An arginine stands in a loop at the edge of this site, offering a binder both a positive charge and a long stem to pack against. It belongs to a DUF4065 domain-containing protein from Halobacteria, and beside it lie helices bearing leucines and acidic side chains. All structures and binding outcomes here are computed predictions, not measurements.

Target sequence: MHKRLIPLTLAFVGDENPIDGRTRLQKMVFVVQQELVNSGHLNENQLYEFFAYDYGPFSKELAEDIDQMIEARLLDEEEVEYDDDGNIKYLYNLEPDGRELVEQELTAKDVEKVVEKATQIKERFNGDLSLPEVIDEVYAEYPEYAENSVY

Starting minibinder, 91 residues: GFKEMRKIIQNLAYFIRKTKIILDSEDPEDREFKIIVARFLIMKIKEILKETKEEIKKSKGFEKEYYIDSYDYFKRKLKKNKKLLKELKAQ

Co-folded model of the target and the binder:
Amino acid sequence: MHKRLIPLTLAFVGDENPIDGRTRLQKMVFVVQQELVNSGHLNENQLYEFFAYDYGPFSKELAEDIDQMIEARLLDEEEVEYDDDGNIKYLYNLEPDGRELVEQELTAKDVEKVVEKATQIKERFNGDLSLPEVIDEVYAEYPEYAENSVY
Amino acid sequence: GFKEMRKIIQNLAYFIRKTKIILDSEDPEDREFKIIVARFLIMKIKEILKETKEEIKKSKGFEKEYYIDSYDYFKRKLKKNKKLLKELKAQ
């Protein structure tokens, strides 16, 4: 399984649940990846490399892959104004062709565990939790990634 | 209708162009993802070829010429992507 399927599957799961921002996306991919490695579904040579930054694990390669998949029209990055001061946030969804591509890959063999983990983590981290709460939970489970935290 | 089918044709041609950023990658780590994308494109191209072939039968004049041109275009893209997929799987 290619590592890009992790963020694509996270974008795919759930009903009308766009990913709310790049920081949540980073944390969700990190946790899904860690759980898939721990269950023996991925090896470390097929993974995004995460480093401890100010707000926990971050992968530059993942950020670059997201940009490329947006340019390739697999992912959509929607700009949304969330207050009257002109401040914006970004929502991530699959483009129609990206959704069809993911559906084709997810009906193939040996991806059931990826879908299961992506669904669980998205419900957990892209639902009722605030971003600080997501970061706190990541630090609780992966304290080595808090070493450079500003909190 | 012709307007709707033309939009479908144009959208797929655009998607083929945009996915070149992935398919042209020389990074060996991208091999499996390039296979995923190439396989998907082959599927989409096969679908459009079937539809354009039926539209050729029903069309006259300029619309028929448009569909014939589109059919030839997608046949070339199908051949290219099948060759790429074969090469990627042989690695």

The binder's first helix runs past that arginine, the target's R73, and the neighbouring Q68, E71 and A72. Its second helix covers the target's N-terminal residues and the stretch from D97 to E105. Each trial makes substitutions in the working design, the best binder so far, and is judged against it.

## Trial 1: Y14D

The binder's Y14, in helix 1, packs against the target's R73. The predicted verdict on Y14D is improved binding, and the variant becomes the working design.

D14 forms a salt bridge with R73, and the binder's N11 gains hydrogen bonds to the same arginine, one involving backbone. The binder's K18 loses touch with the target's E71. The exposed arginine seems better served by an opposite charge and polar partners than by an aromatic ring.

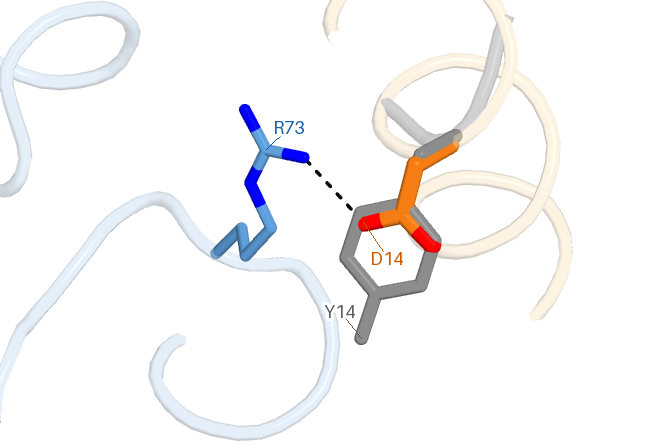
Y14D beside the target's R73, with the old side chain gray, the new one orange and target residues blue. In every panel, a dashed line is a polar contact in that particular model; the text follows the consensus of the predictions, so the two can differ.

## Trial 2: F15Y+I21G

In helix 1, F15 rests on the target's R73, L74 and D97, and I21 on its Q68, E71 and A72. Against the target, the F15Y+I21G form is predicted to perform far worse than the working design.

No reliable bound arrangement emerges. Tyrosine may push a hydroxyl into a snug space, while glycine removes packing and tends to loosen a helix. Either could be responsible.

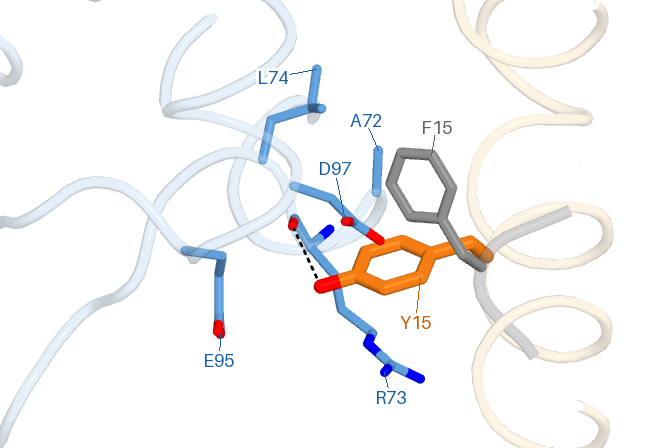
F15Y with the target's A72, R73, L74, E95 and D97.

## Trial 3: I36A

I36, in helix 2, lies against the target's L101 and E105. With I36A on the binder, predicted affinity decreases.

Alanine still touches E105 but no longer reaches L101, and the binder's I21 slips off the target's A72. A methyl group is probably too small to cover the leucine.

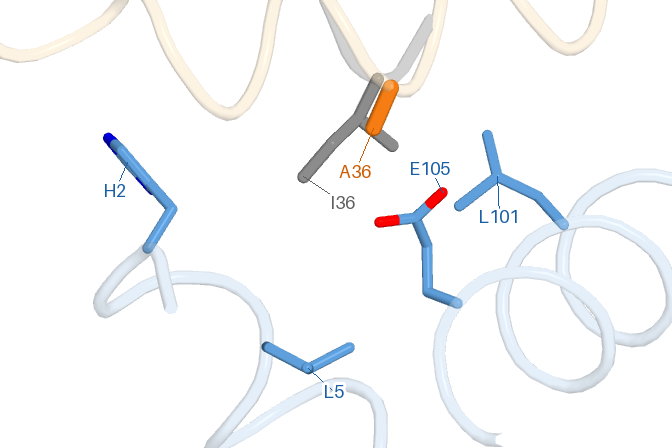
I36A with the target's H2, L5, L101 and E105.

## Trial 4: F33N

The ring of F33, in helix 2, sits among the target's H2, R4, L8 and L74. The predicted verdict on F33N is reduced binding.

Asparagine finds no lasting partner, and the binder settles in a different orientation. The ring likely serves as an anchor, joining parts of the target that a small polar amide cannot span.

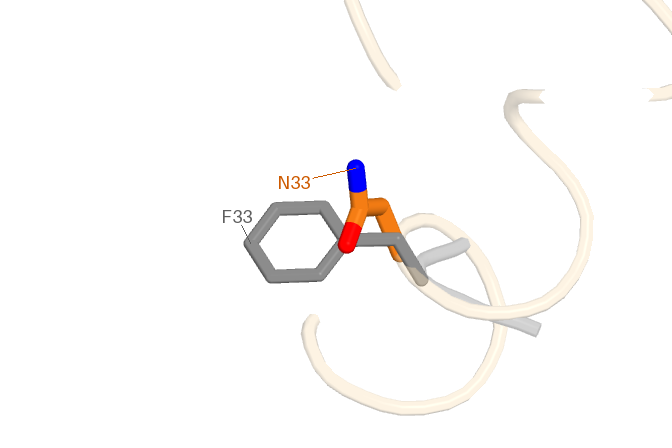
F33N, with the old binder laid onto the new pose and no target residue close enough to draw.

## Trial 5: N11D

N11, in helix 1, hydrogen-bonds to the target's R73. The N11D form is expected to bind on a par with the working design, which is retained.

D11 keeps the backbone hydrogen bond and forms a salt bridge with R73, but it also lies near the target's D97. Attraction and repulsion plausibly cancel.

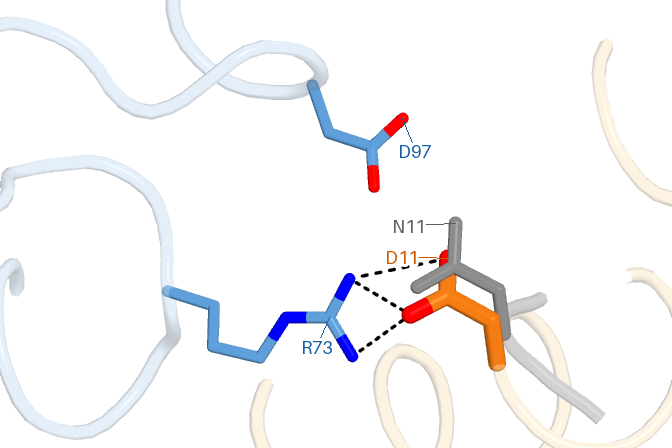
N11D with the target's R73 and D97.

## Trial 6: E47K+F62D

E47, in helix 2, sits close to the like charge of the target's E100. F62, in helix 3, has no consistent contact with the target. With E47K+F62D on the binder, predicted affinity increases greatly, and both substitutions join D14 in the working design.

Neither new residue touches the target steadily, but the repulsion at E100 is gone, and the binder's K44 adds a salt bridge to the target's D97. Better charge matching along this acidic helix is a reasonable explanation. D62 might also act through the binder's own fold, and the two effects cannot be separated.

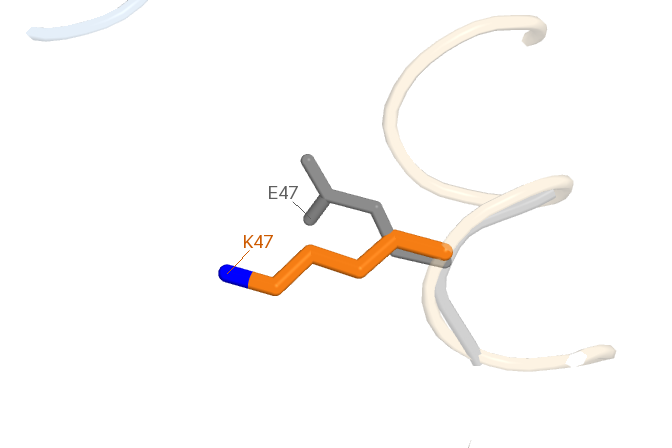
E47K, with no target residue close enough to draw.

## Trial 7: E32Q

E32, in helix 2, leans on the target's H2. The predicted verdict on E32Q is essentially unchanged binding, so E32 stays.

Glutamine packs against the same histidine. The contact appears to depend on side-chain shape more than on charge.

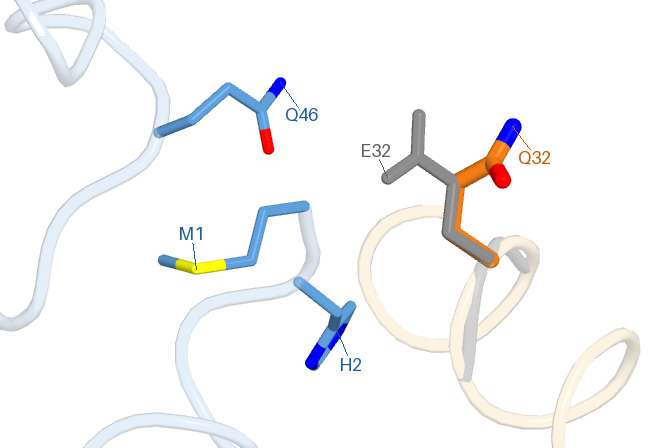
E32Q with the target's M1, H2 and Q46.

## Trial 8: F33G

The binder's F33 still occupies its place among the target's H2, R4, L8 and L74. The F33G form is predicted to perform far worse than the working design.

The complex no longer takes a dependable shape. As with asparagine, the ring's packing is forfeited, and glycine may destabilize helix 2 as well.

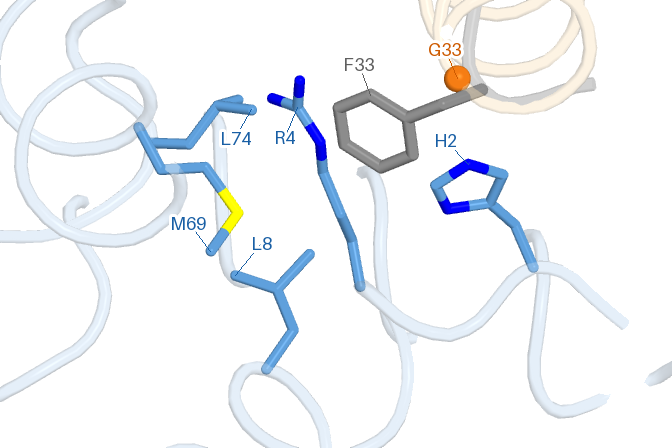
F33G laid onto the earlier design's pose, with the target's H2, R4, L8, M69 and L74.

## Trial 9: F15L+I36A

The binder's F15 contacts the target's R73, L74 and D97, while I36 covers its L101 and E105. With F15L+I36A on the binder, predicted affinity falls.

L15 keeps R73 and D97 but misses L74. A36 loses L101, though it retains E105 and gains a backbone hydrogen bond to the target's Q104. Elsewhere, the binder's F33 parts from L74 and its I21 from A72. Thinner nonpolar packing is the likely cause, but I36A was already unfavourable alone, so the leucine's share is uncertain.

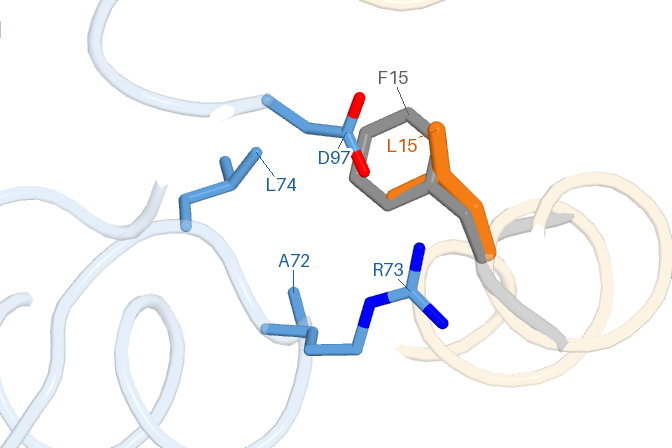
F15L with the target's A72, R73, L74 and D97.

## Trial 10: N11D

This substitution returns in a binder that now carries K47 and D62, where N11 still hydrogen-bonds to the target's R73. The predicted verdict on N11D is again little change in binding, and N11 remains.

Aspartate once more pairs with R73 while approaching the target's D97. A new salt bridge apparently brings little when a like charge comes with it.

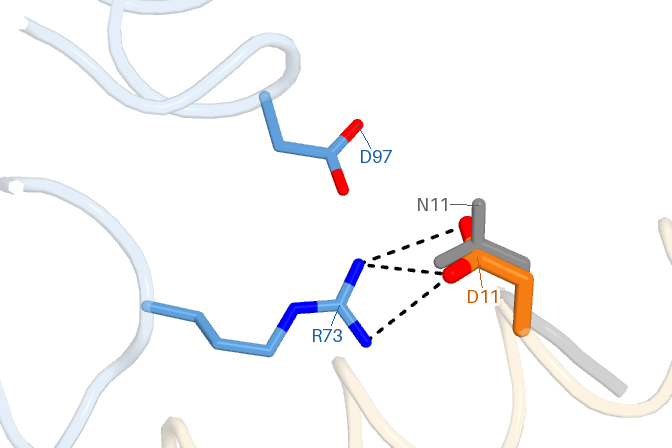
N11D alongside the target's R73 and D97.

## Trial 11: N11S+F33H

The binder's N11 hydrogen-bonds to the target's R73, and F33 nestles against its H2, R4, L8 and L74. Against the target, the N11S+F33H form is expected to fare far worse than the working design.

No trustworthy placement is found. Histidine is aromatic but smaller and more polar than phenylalanine, so the loss fits the other results at position 33. The shorter serine may also fail to reach R73.

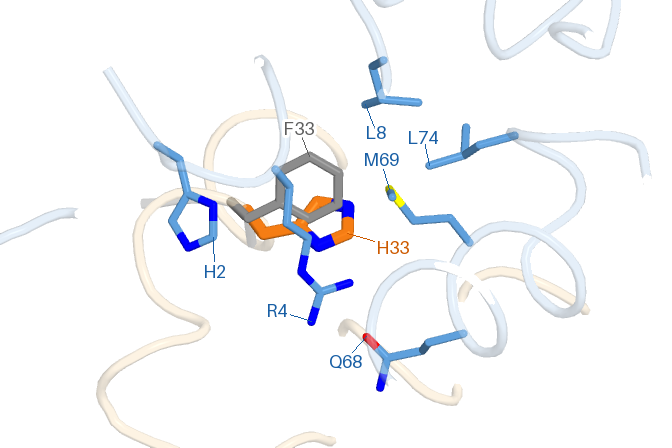
F33H laid onto the earlier design's pose, with target residues including H2, R4, L8 and L74.

## Trial 12: R39K+M43Q

In helix 2, R39 forms a salt bridge with the target's E105, and M43 only grazes its E100 and Q104. With R39K+M43Q on the binder, predicted affinity roughly matches that of the working design, and neither is adopted.

K39 holds no regular contact, Q43 hydrogen-bonds to Q104, and the binder's I22 leaves the target's Q68. Gains and losses may balance, or these contacts may each count for little.

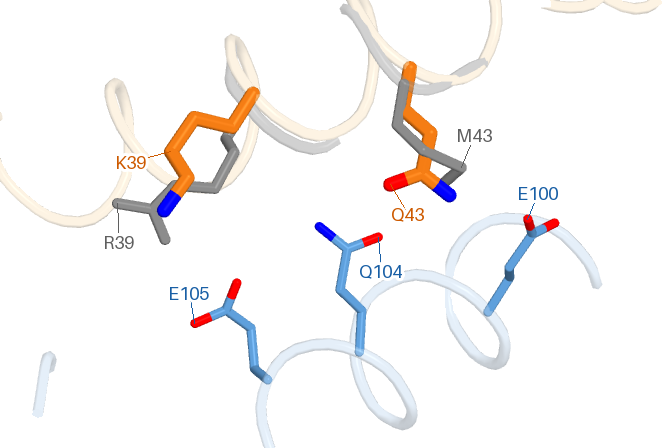
R39K and M43Q with the target's E100, Q104 and E105.

## Trial 13: I21M+E29V

The binder's I21 packs on the target's Q68, E71 and A72. E29, in helix 2, makes a backbone hydrogen bond to the target's H2 and a salt bridge with its K3, though it lies near its E61. The predicted verdict on I21M+E29V is weaker binding.

M21 loses A72. V29 keeps the backbone bond but gives up the K3 bridge along with the E61 repulsion. Removing a like charge may not pay when useful contacts go too, though neither substitution is tested alone.

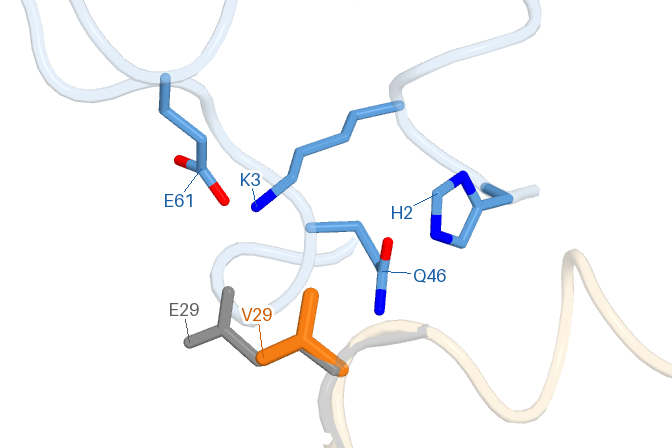
E29V with the target's H2, K3, Q46 and E61.

## Trial 14: F15H+I21Y

The binder's F15 lies on the target's R73, L74 and D97, and I21 on its Q68, E71 and A72. The F15H+I21Y form is predicted to perform far worse than the working design.

H15 still packs on R73 and D97 and adds hydrogen bonds to D97 and the backbone of A72, but it loses L74. Y21 touches only Q68. The new polar bonds seem a poor exchange for close nonpolar fit, whichever position matters more.

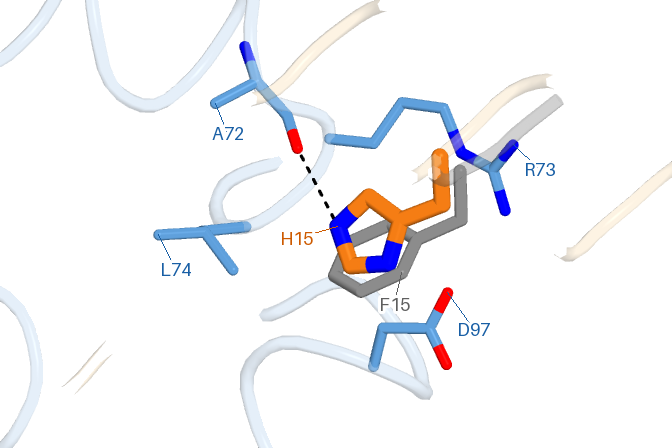
F15H with the target's A72, R73, L74 and D97.

## Trial 15: V37I

V37, in helix 2, just brushes the target's L101. With V37I on the binder, predicted affinity stays about level, and valine is kept.

Isoleucine reaches the target's L74 as well as L101, but both contacts are faint, probably too faint to matter.

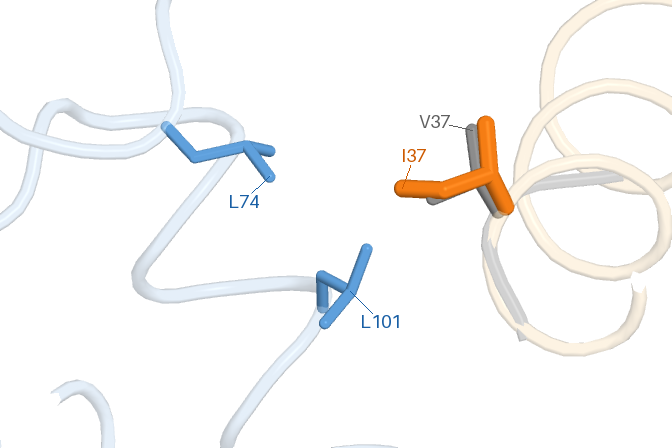
V37I with the target's L74 and L101.

## Trial 16: A13E

A13, in helix 1, makes no sustained contact with the target. The predicted verdict on A13E is much the same binding, and it is not carried forward.

Glutamate finds no partner either, which suggests that this position lies outside the interface.

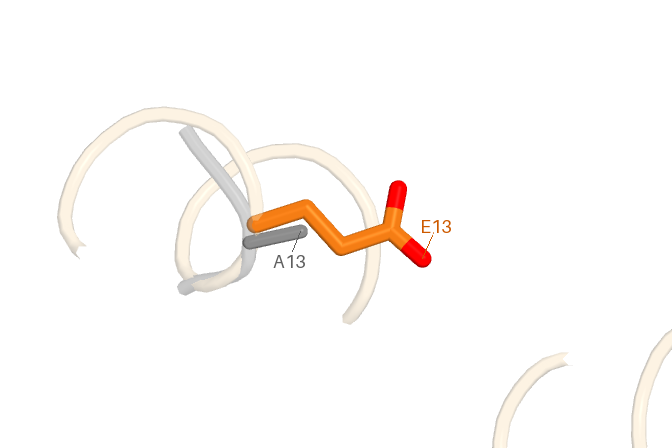
A13E, with no target residue close enough to draw.

## The resulting design

The best design overall carries Y14D+E47K+F62D. It is predicted to bind far better than the starting binder, with a confidently modelled interface.

Final sequence: GFKEMRKIIQNLADFIRKTKIILDSEDPEDREFKIIVARFLIMKIKKILKETKEEIKKSKGDEKEYYIDSYDYFKRKLKKNKKLLKELKAQ

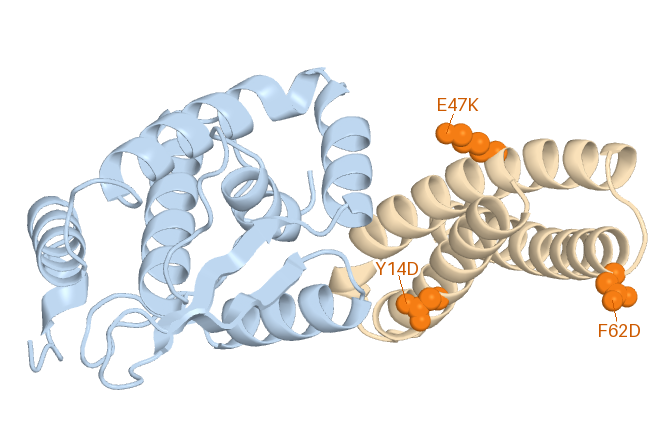
The whole final complex, with the target pale blue, the binder pale orange and side chains that differ from the start as orange spheres.

## What the target asks of a binder

The predictions favor a nonpolar centre bordered by matched charges. The clearest needs are phenylalanine at binder position 33, against the target's H2, R4, L8 and L74, and a side chain such as isoleucine at 36 that reaches its L101. The binder's F15 and I21 also appear worth keeping, although they were changed only in pairs. Its F40 and I22 add packing but are untested.

Around that centre, the target's R73 is best met by aspartate at binder position 14, with asparagine or aspartate at 11. The target's acidic D97 and E100 are met by the binder's K44, and the favored design replaces nearby E47 with lysine, a gain seen only together with F62D. At the other end, the binder's E29 and D30 pair with the target's K3 and R4. Binder positions 13, 32 and 37, and 39 with 43, tolerate the changes tried.

The predictions argue against shrinking the nonpolar anchors, trading their packing for hydrogen bonds, or adding negative charge beside the target's acidic helix.